The binder covered a patch of helix and loop on acyl-CoA-binding domain-containing protein 2 of rice (Oryza sativa subsp. japonica), where hydrophobic side chains lay beside polar and charged ones.

The target sequence was: MGLQEEFEEFAEKAKTLPDTISNEDKLLLYGLYKQATVGPVTTGRPGIFNLKDRYKWDAWKAVEGKSKEEAMADYITKVKQLLEEASASTS

The starting binder was a 117-residue nanobody: EVQLVESGGGLVQPGRSLTLSCAASGSTISNAFIGWYRQAPGKQRELVAAIAGSEIDYADSVKGRFTISRDNAKNSIYLQMNSLRPEDTALYYCARPYRRNLLYFYWGQGTQVTVSS

Predicted starting complex, target first:
Amino acid sequence: MGLQEEFEEFAEKAKTLPDTISNEDKLLLYGLYKQATVGPVTTGRPGIFNLKDRYKWDAWKAVEGKSKEEAMADYITKVKQLLEEASASTS
Amino acid sequence: EVQLVESGGGLVQPGRSLTLSCAASGSTISNAFIGWYRQAPGKQRELVAAIAGSEIDYADSVKGRFTISRDNAKNSIYLQMNSLRPEDTALYYCARPYRRNLLYFYWGQGTQVTVSS
Repeated sequence: MGLQEEFEEFAEKAKTLPDTISNEDKLLLYGLYKQATVGPVTTGRPGIFNLKDRYKWDAWKAVEGKSKEEAMADYITKVKQLLEEASASTS
Repeated sequence: EVQLVESGGGLVQPGRSLTLSCAASGSTISNAFIGWYRQAPGKQRELVAAIAGSEIDYADSVKGRFTISRDNAKNSIYLQMNSLRPEDTALYYCARPYRRNLLYFYWGQGTQVTVSS
């Protein structure tokens, strides 16, 4: 299975993550996903009146030094970790 | 424990001014996002002025009339409200995000501003 195929698999699996995962982890997944699919940030930083969009942009900006392939690999690793944590906490 | 305490509200006639204060304790406010929000009866809470570091912005409805400022020595944020209008009548809150969870906010109890002739 190639890296792109595995990335797409875990992007689909990430939809099953509970809403209770931390906002820090949600932002990290968002940033890695954008870096993996788009590359480095393409827009200016949102203004302070758009605080949620600003946090999302900052999360994307924070990973801009990664190649698309590195971002895919890191995304897969993080989703696997969160899925395991979610399974452990359902008992 | 972080606490935010608003003060300076009151009943004023249209065209007058008020200064609101937001005193923070339990954490420093330097560089943090601090917003002034207001909620009129029957309406959703809206952001009217914000400061983060040196960056300041305002809602269009208050630009040119309201000025936000920060005094780091007093750990306080101020809102100077000039040329007040009946539409500015609301409960005014200051708020800041949690350090570790930027989508949750500490809120003050609010201070009432009523603009009426």

All structures and binding effects described here came from computation, not measurement. Residues were numbered sequentially along each chain, not by an antibody scheme.

Initially, the binder's CDR2 and framework L47 lay against target loop residues I48 and F49, while CDR3 met target N23, L51, K52 and Y55. Each mutant was made from, and compared with, the best design so far, called the parent.

The first mutant combined E55→W, D57→F and R100→Y. Binder E55 had packed against target I48 and formed a salt bridge with R54, D57 had rested on target I48 and F49, and R100 had grazed target E24. As modeled, the replacements appeared to impair binding severely. No reliable pose emerged, although losing the salt bridge was one plausible cause.

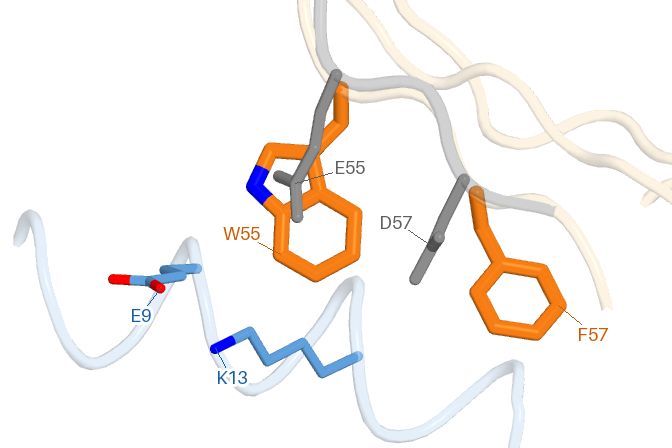
Binder E55→W and D57→F are shown with target E9 and K13, with old side chains gray, new ones orange and target residues blue. The close-ups each come from a single predicted structure, whose polar contacts are dashed; the description keeps to bonds found in a majority of the models.

The second mutant carried F33→Y, E55→F and D57→F, altering both CDR2 acids and a CDR1 ring that had contacted target I48 and L51. When these were modeled, the complex was greatly destabilized. The binder could not be placed with confidence, which suggested that aromatic bulk alone did not suit the hydrophobic loop.

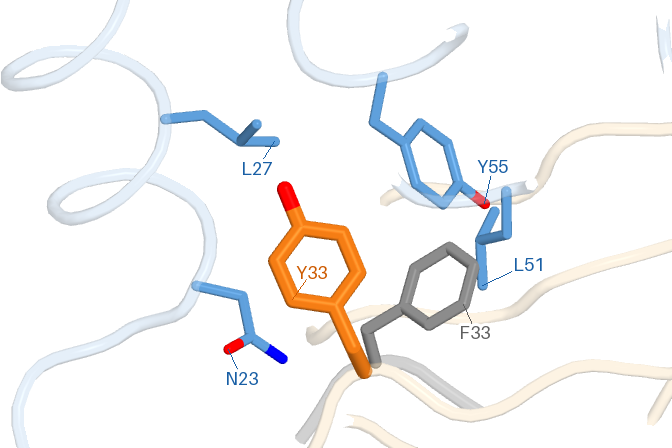
Binder F33→Y is shown with target N23, L27, L51 and Y55.

Next came A52→V, D57→M and F105→M. Binder A52 had brushed target I48, D57 had lain against the same loop, and F105 had covered target L51. With these made, the nanobody was predicted to bind far worse. Its pose was uncertain, so keeping E55 was evidently not enough to preserve the interface.

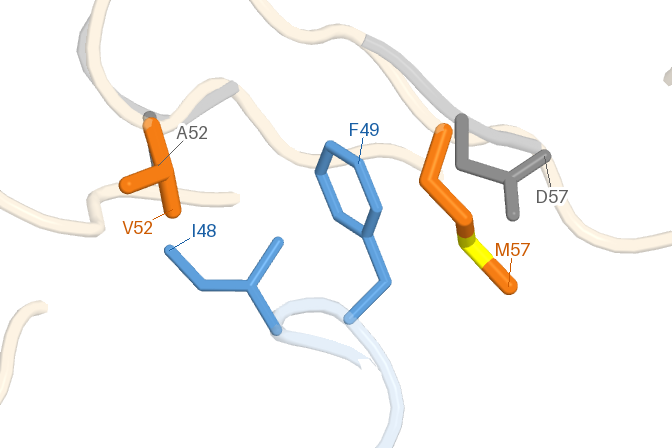
Binder D57→M and A52→V are shown with target I48 and F49.

In CDR3, P97→D and L103→N replaced a proline that had skimmed target Y55 and a leucine that had packed against target N23, K52 and Y55. In the model, the pair appeared to impair binding. D97 hydrogen-bonded to target Y55, but N103 only grazed target K26. Binder R99 and R100 gained contacts, including a salt bridge from R99 to target E24, while N101 and L102 lost their hydrogen bonds and F33 left target I48. The new polar contacts probably could not make up for the lost packing.

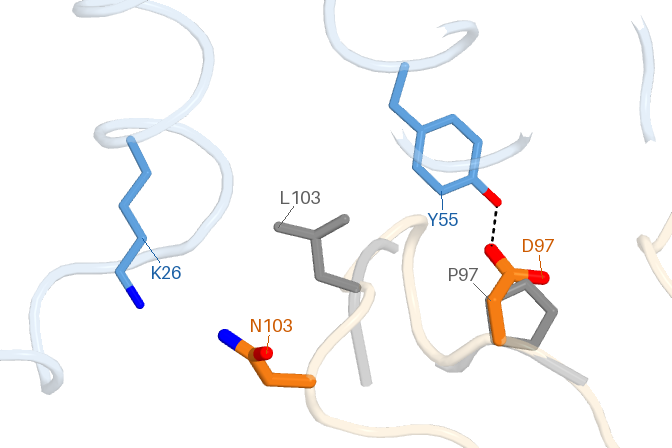
Binder L103→N and P97→D are shown with target K26 and Y55.

The fifth mutant joined I51→K, E55→L and P97→E. Binder E55 had paired with target R54, whereas I51 and P97 had made only marginal contact with target I48 and Y55, respectively. Modeling gave a strongly destabilized complex. Without a trustworthy pose, the effect of the new charges could not be separated from that of the missing acid.

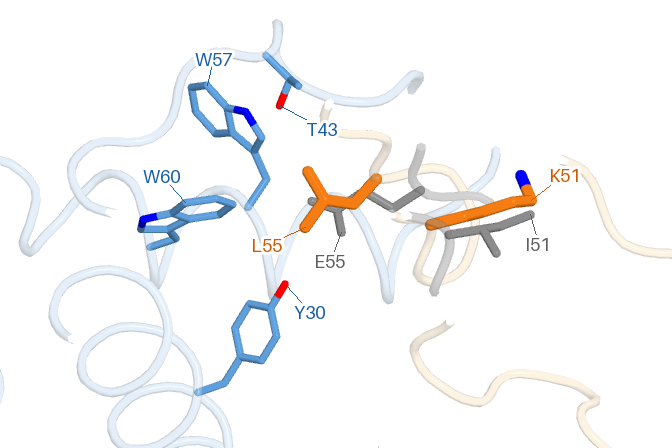
Binder E55→L and I51→K are shown with target Y30, T43, W57 and W60.

The replacements I51→W, E55→L and L103→T changed the same two neighbors of target I48, along with the leucine against target N23, K52 and Y55. Once they were made, binding was expected to be much worse. No dependable arrangement was found, possibly because contacts in CDR2 and CDR3 were disturbed together.

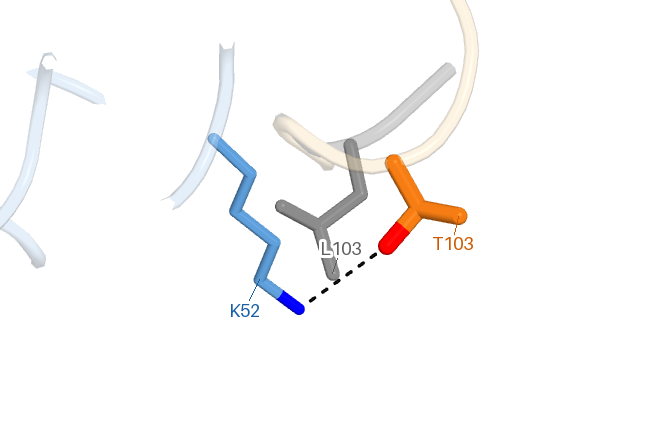
Binder L103→T is shown with target K52.

The seventh mutant carried A52→L, L102→R and L103→F. Binder A52 had scarcely reached target I48, L102 had held target Y55 through packing and a backbone hydrogen bond, and L103 had lain against target N23, K52 and Y55. The modeled replacements appeared to enhance binding, and this mutant became the parent. L52 now packed against target I48, R102 kept both interactions with Y55, and F103 added target L27 to the leucine's contacts. Larger hydrophobic side chains probably filled the interface better, although no replacement was tested alone.

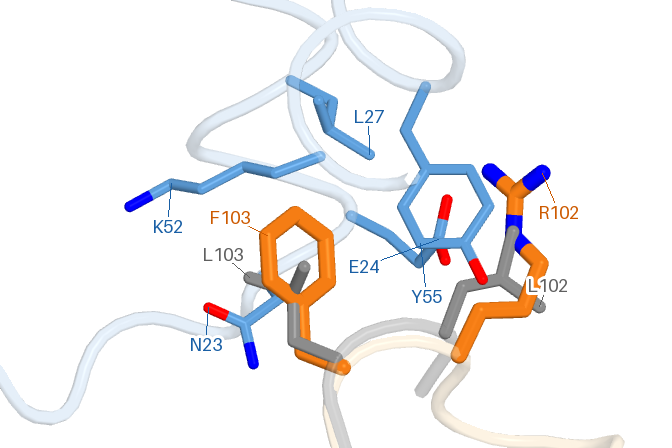
Binder L103→F and L102→R are shown with target N23, E24, L27, K52 and Y55.

On this parent, I56→T and N101→D replaced a residue at the fringe of target I48 and one hydrogen-bonded to target N23. When they were modeled, the complex was stabilized, and both were carried forward. T56 remained peripheral, while D101 kept the hydrogen bond and also packed against N23. A carboxylate may have been a better partner for that target amide.

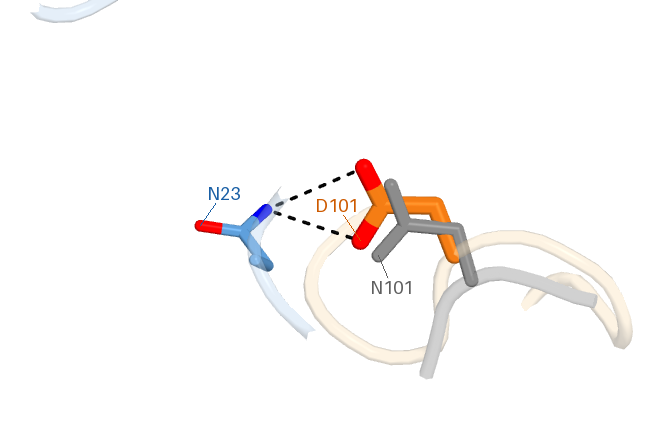
Binder N101→D is shown with target N23.

The ninth mutant combined E55→W, A59→I and R102→M. In the parent, E55 and R102 had formed salt bridges with target R54 and E24, respectively, and A59 had lightly touched target F49. With these replacements, the nanobody was predicted to bind far worse. The pose was unreliable, but neither W55 nor M102 could have supplied the former charge pairing.

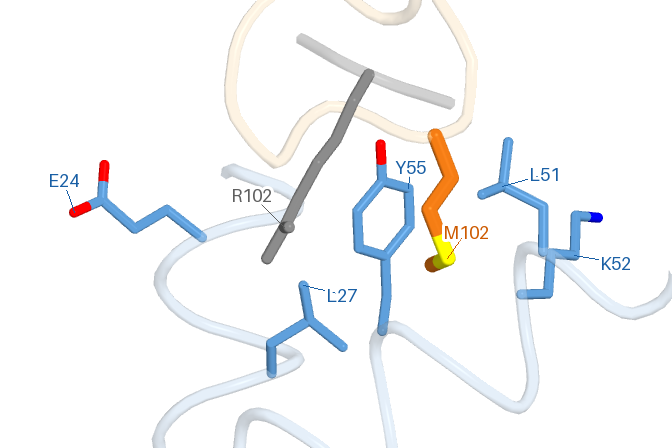
Binder R102→M is shown with target E24, L27, L51, K52 and Y55.

The replacements S30→I, A32→V and R99→I involved binder residues with no persistent target contact. As modeled, they appeared to weaken binding. I99 packed against target Y55, P97 met target L51, and binder residues 99 to 101 made backbone hydrogen bonds with target N23. However, D101 lost its original hydrogen bond, and R102 lost its bonds to target E24 and Y55. CDR3 seemed to have settled into a less favorable arrangement.

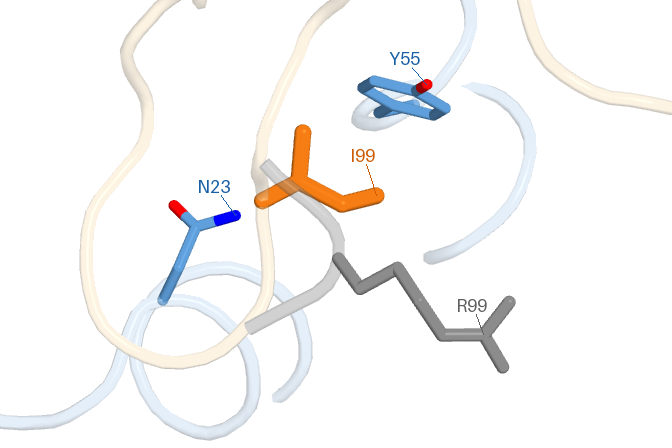
Binder R99→I is shown with target N23 and Y55.

The next mutant carried T56→I, R102→P and Y104→G. Binder R102 had engaged target E24 and Y55, while T56 and Y104 had grazed target I48 and N23, respectively. When this set was modeled, the complex was destabilized. P102 still packed against Y55 but made neither the salt bridge nor the backbone hydrogen bond, and G104 had no lasting contact. Proline's lack of both a charge and a backbone NH offered a likely explanation.

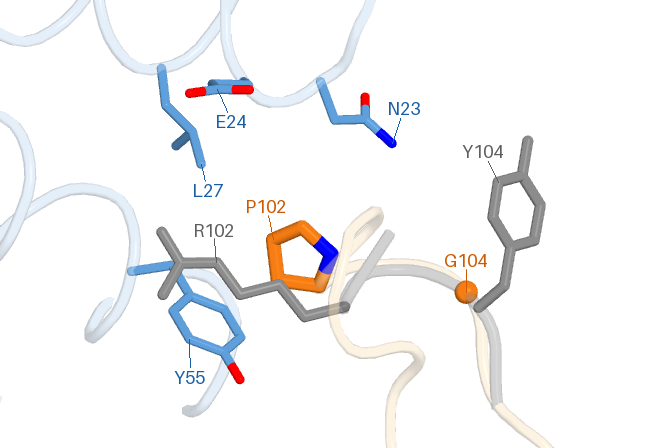
Binder R102→P and Y104→G are shown with target N23, E24, L27 and Y55.

The set D57→N, R102→P and Y104→K changed the same two CDR3 positions and the acid resting on target I48 and F49. With these made, binding was expected to be worse. N57 preserved the loop contacts, P102 packed against target L27 and Y55, and binder R100 took over the salt bridge with target E24. The backbone hydrogen bond to Y55 was again absent, and binder F103 no longer packed there, so a looser hold on that tyrosine may have been responsible.

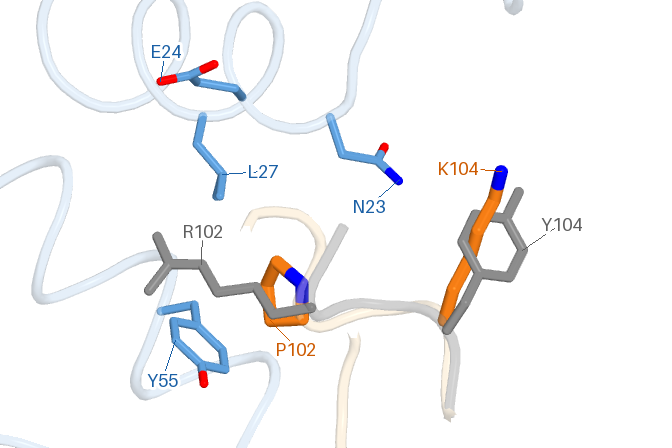
Binder R102→P and Y104→K are shown with target N23, E24, L27 and Y55.

The thirteenth mutant introduced I29→L, S54→E and R100→N at positions lacking steady contact with the target. In the model, binding appeared essentially unaffected, and the parent was retained. The new residues also stayed off the target. Binder R102 lost its salt bridge with target E24 and F105 left target L51, suggesting that neither contact was indispensable.

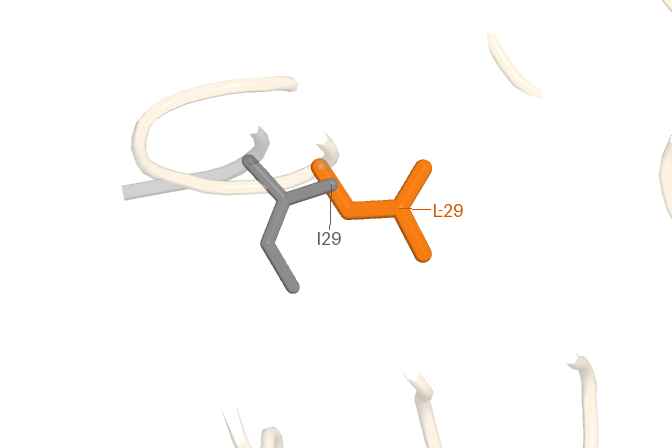
Binder I29→L is shown, with no target residue near enough to be drawn.

The replacements I29→L, A32→V and T56→I changed two CDR1 residues without stable target contacts and restored the original isoleucine at the edge of target I48. When they were modeled, the complex was stabilized, and this mutant became the parent. L29 and V32 remained off the interface and I56 only grazed I48, so the contacts did not explain the gain.

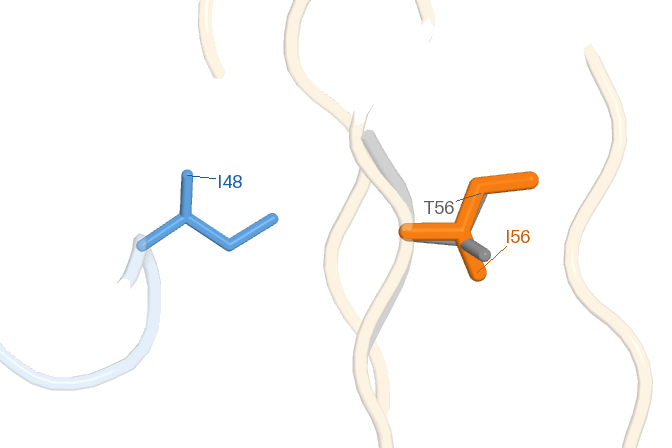
Binder T56→I is shown with target I48.

The pair L52→I and R100→G replaced a leucine packed against target I48 and an arginine with no regular partner. With both made, the nanobody was predicted to bind about equally well, and the parent was kept. I52 still packed against I48, suggesting that either isomer could serve.

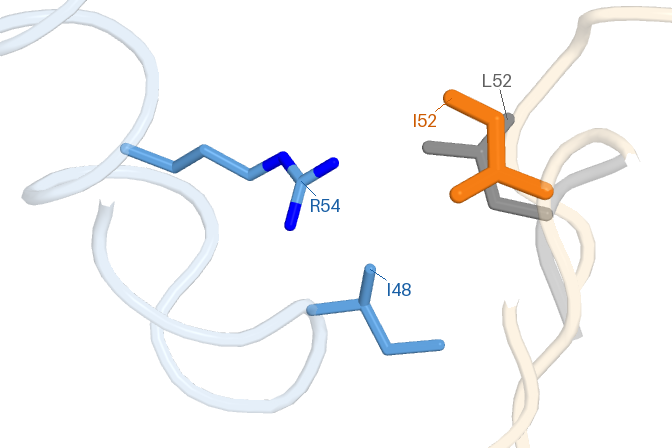
Binder L52→I is shown with target I48 and R54.

The best design overall was the fourteenth mutant, which differed from the start by I29→L, A32→V, A52→L, N101→D, L102→R and L103→F. It was predicted to bind far better than the starting nanobody, although its interface was modeled with only moderate confidence.

Its sequence was: EVQLVESGGGLVQPGRSLTLSCAASGSTLSNVFIGWYRQAPGKQRELVAAILGSEIDYADSVKGRFTISRDNAKNSIYLQMNSLRPEDTALYYCARPYRRDRFYFYWGQGTQVTVSS

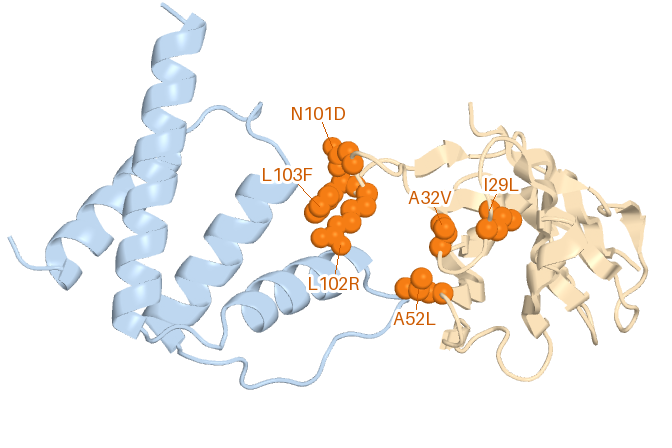
The final complex is shown with the target pale blue, the binder pale orange and side chains that differ from the start as orange spheres.

Taken together, the predictions favored hydrophobic cover for target I48, F49 and L51, supplied by binder F33, L47, A50, A59, F105 and a leucine or isoleucine at 52. Beside these, they favored keeping D57 and the salt bridge from E55 to target R54. In CDR3, they favored aspartate at 101 against target N23, arginine at 102 with its backbone bonded to target Y55, and phenylalanine at 103 spanning target N23, L27, K52 and Y55. They disfavored hydrophobic replacements at binder 55 or 57, proline at 102 and small polar residues at 103. Because every mutant carried several replacements, each preference remained an inference from combinations.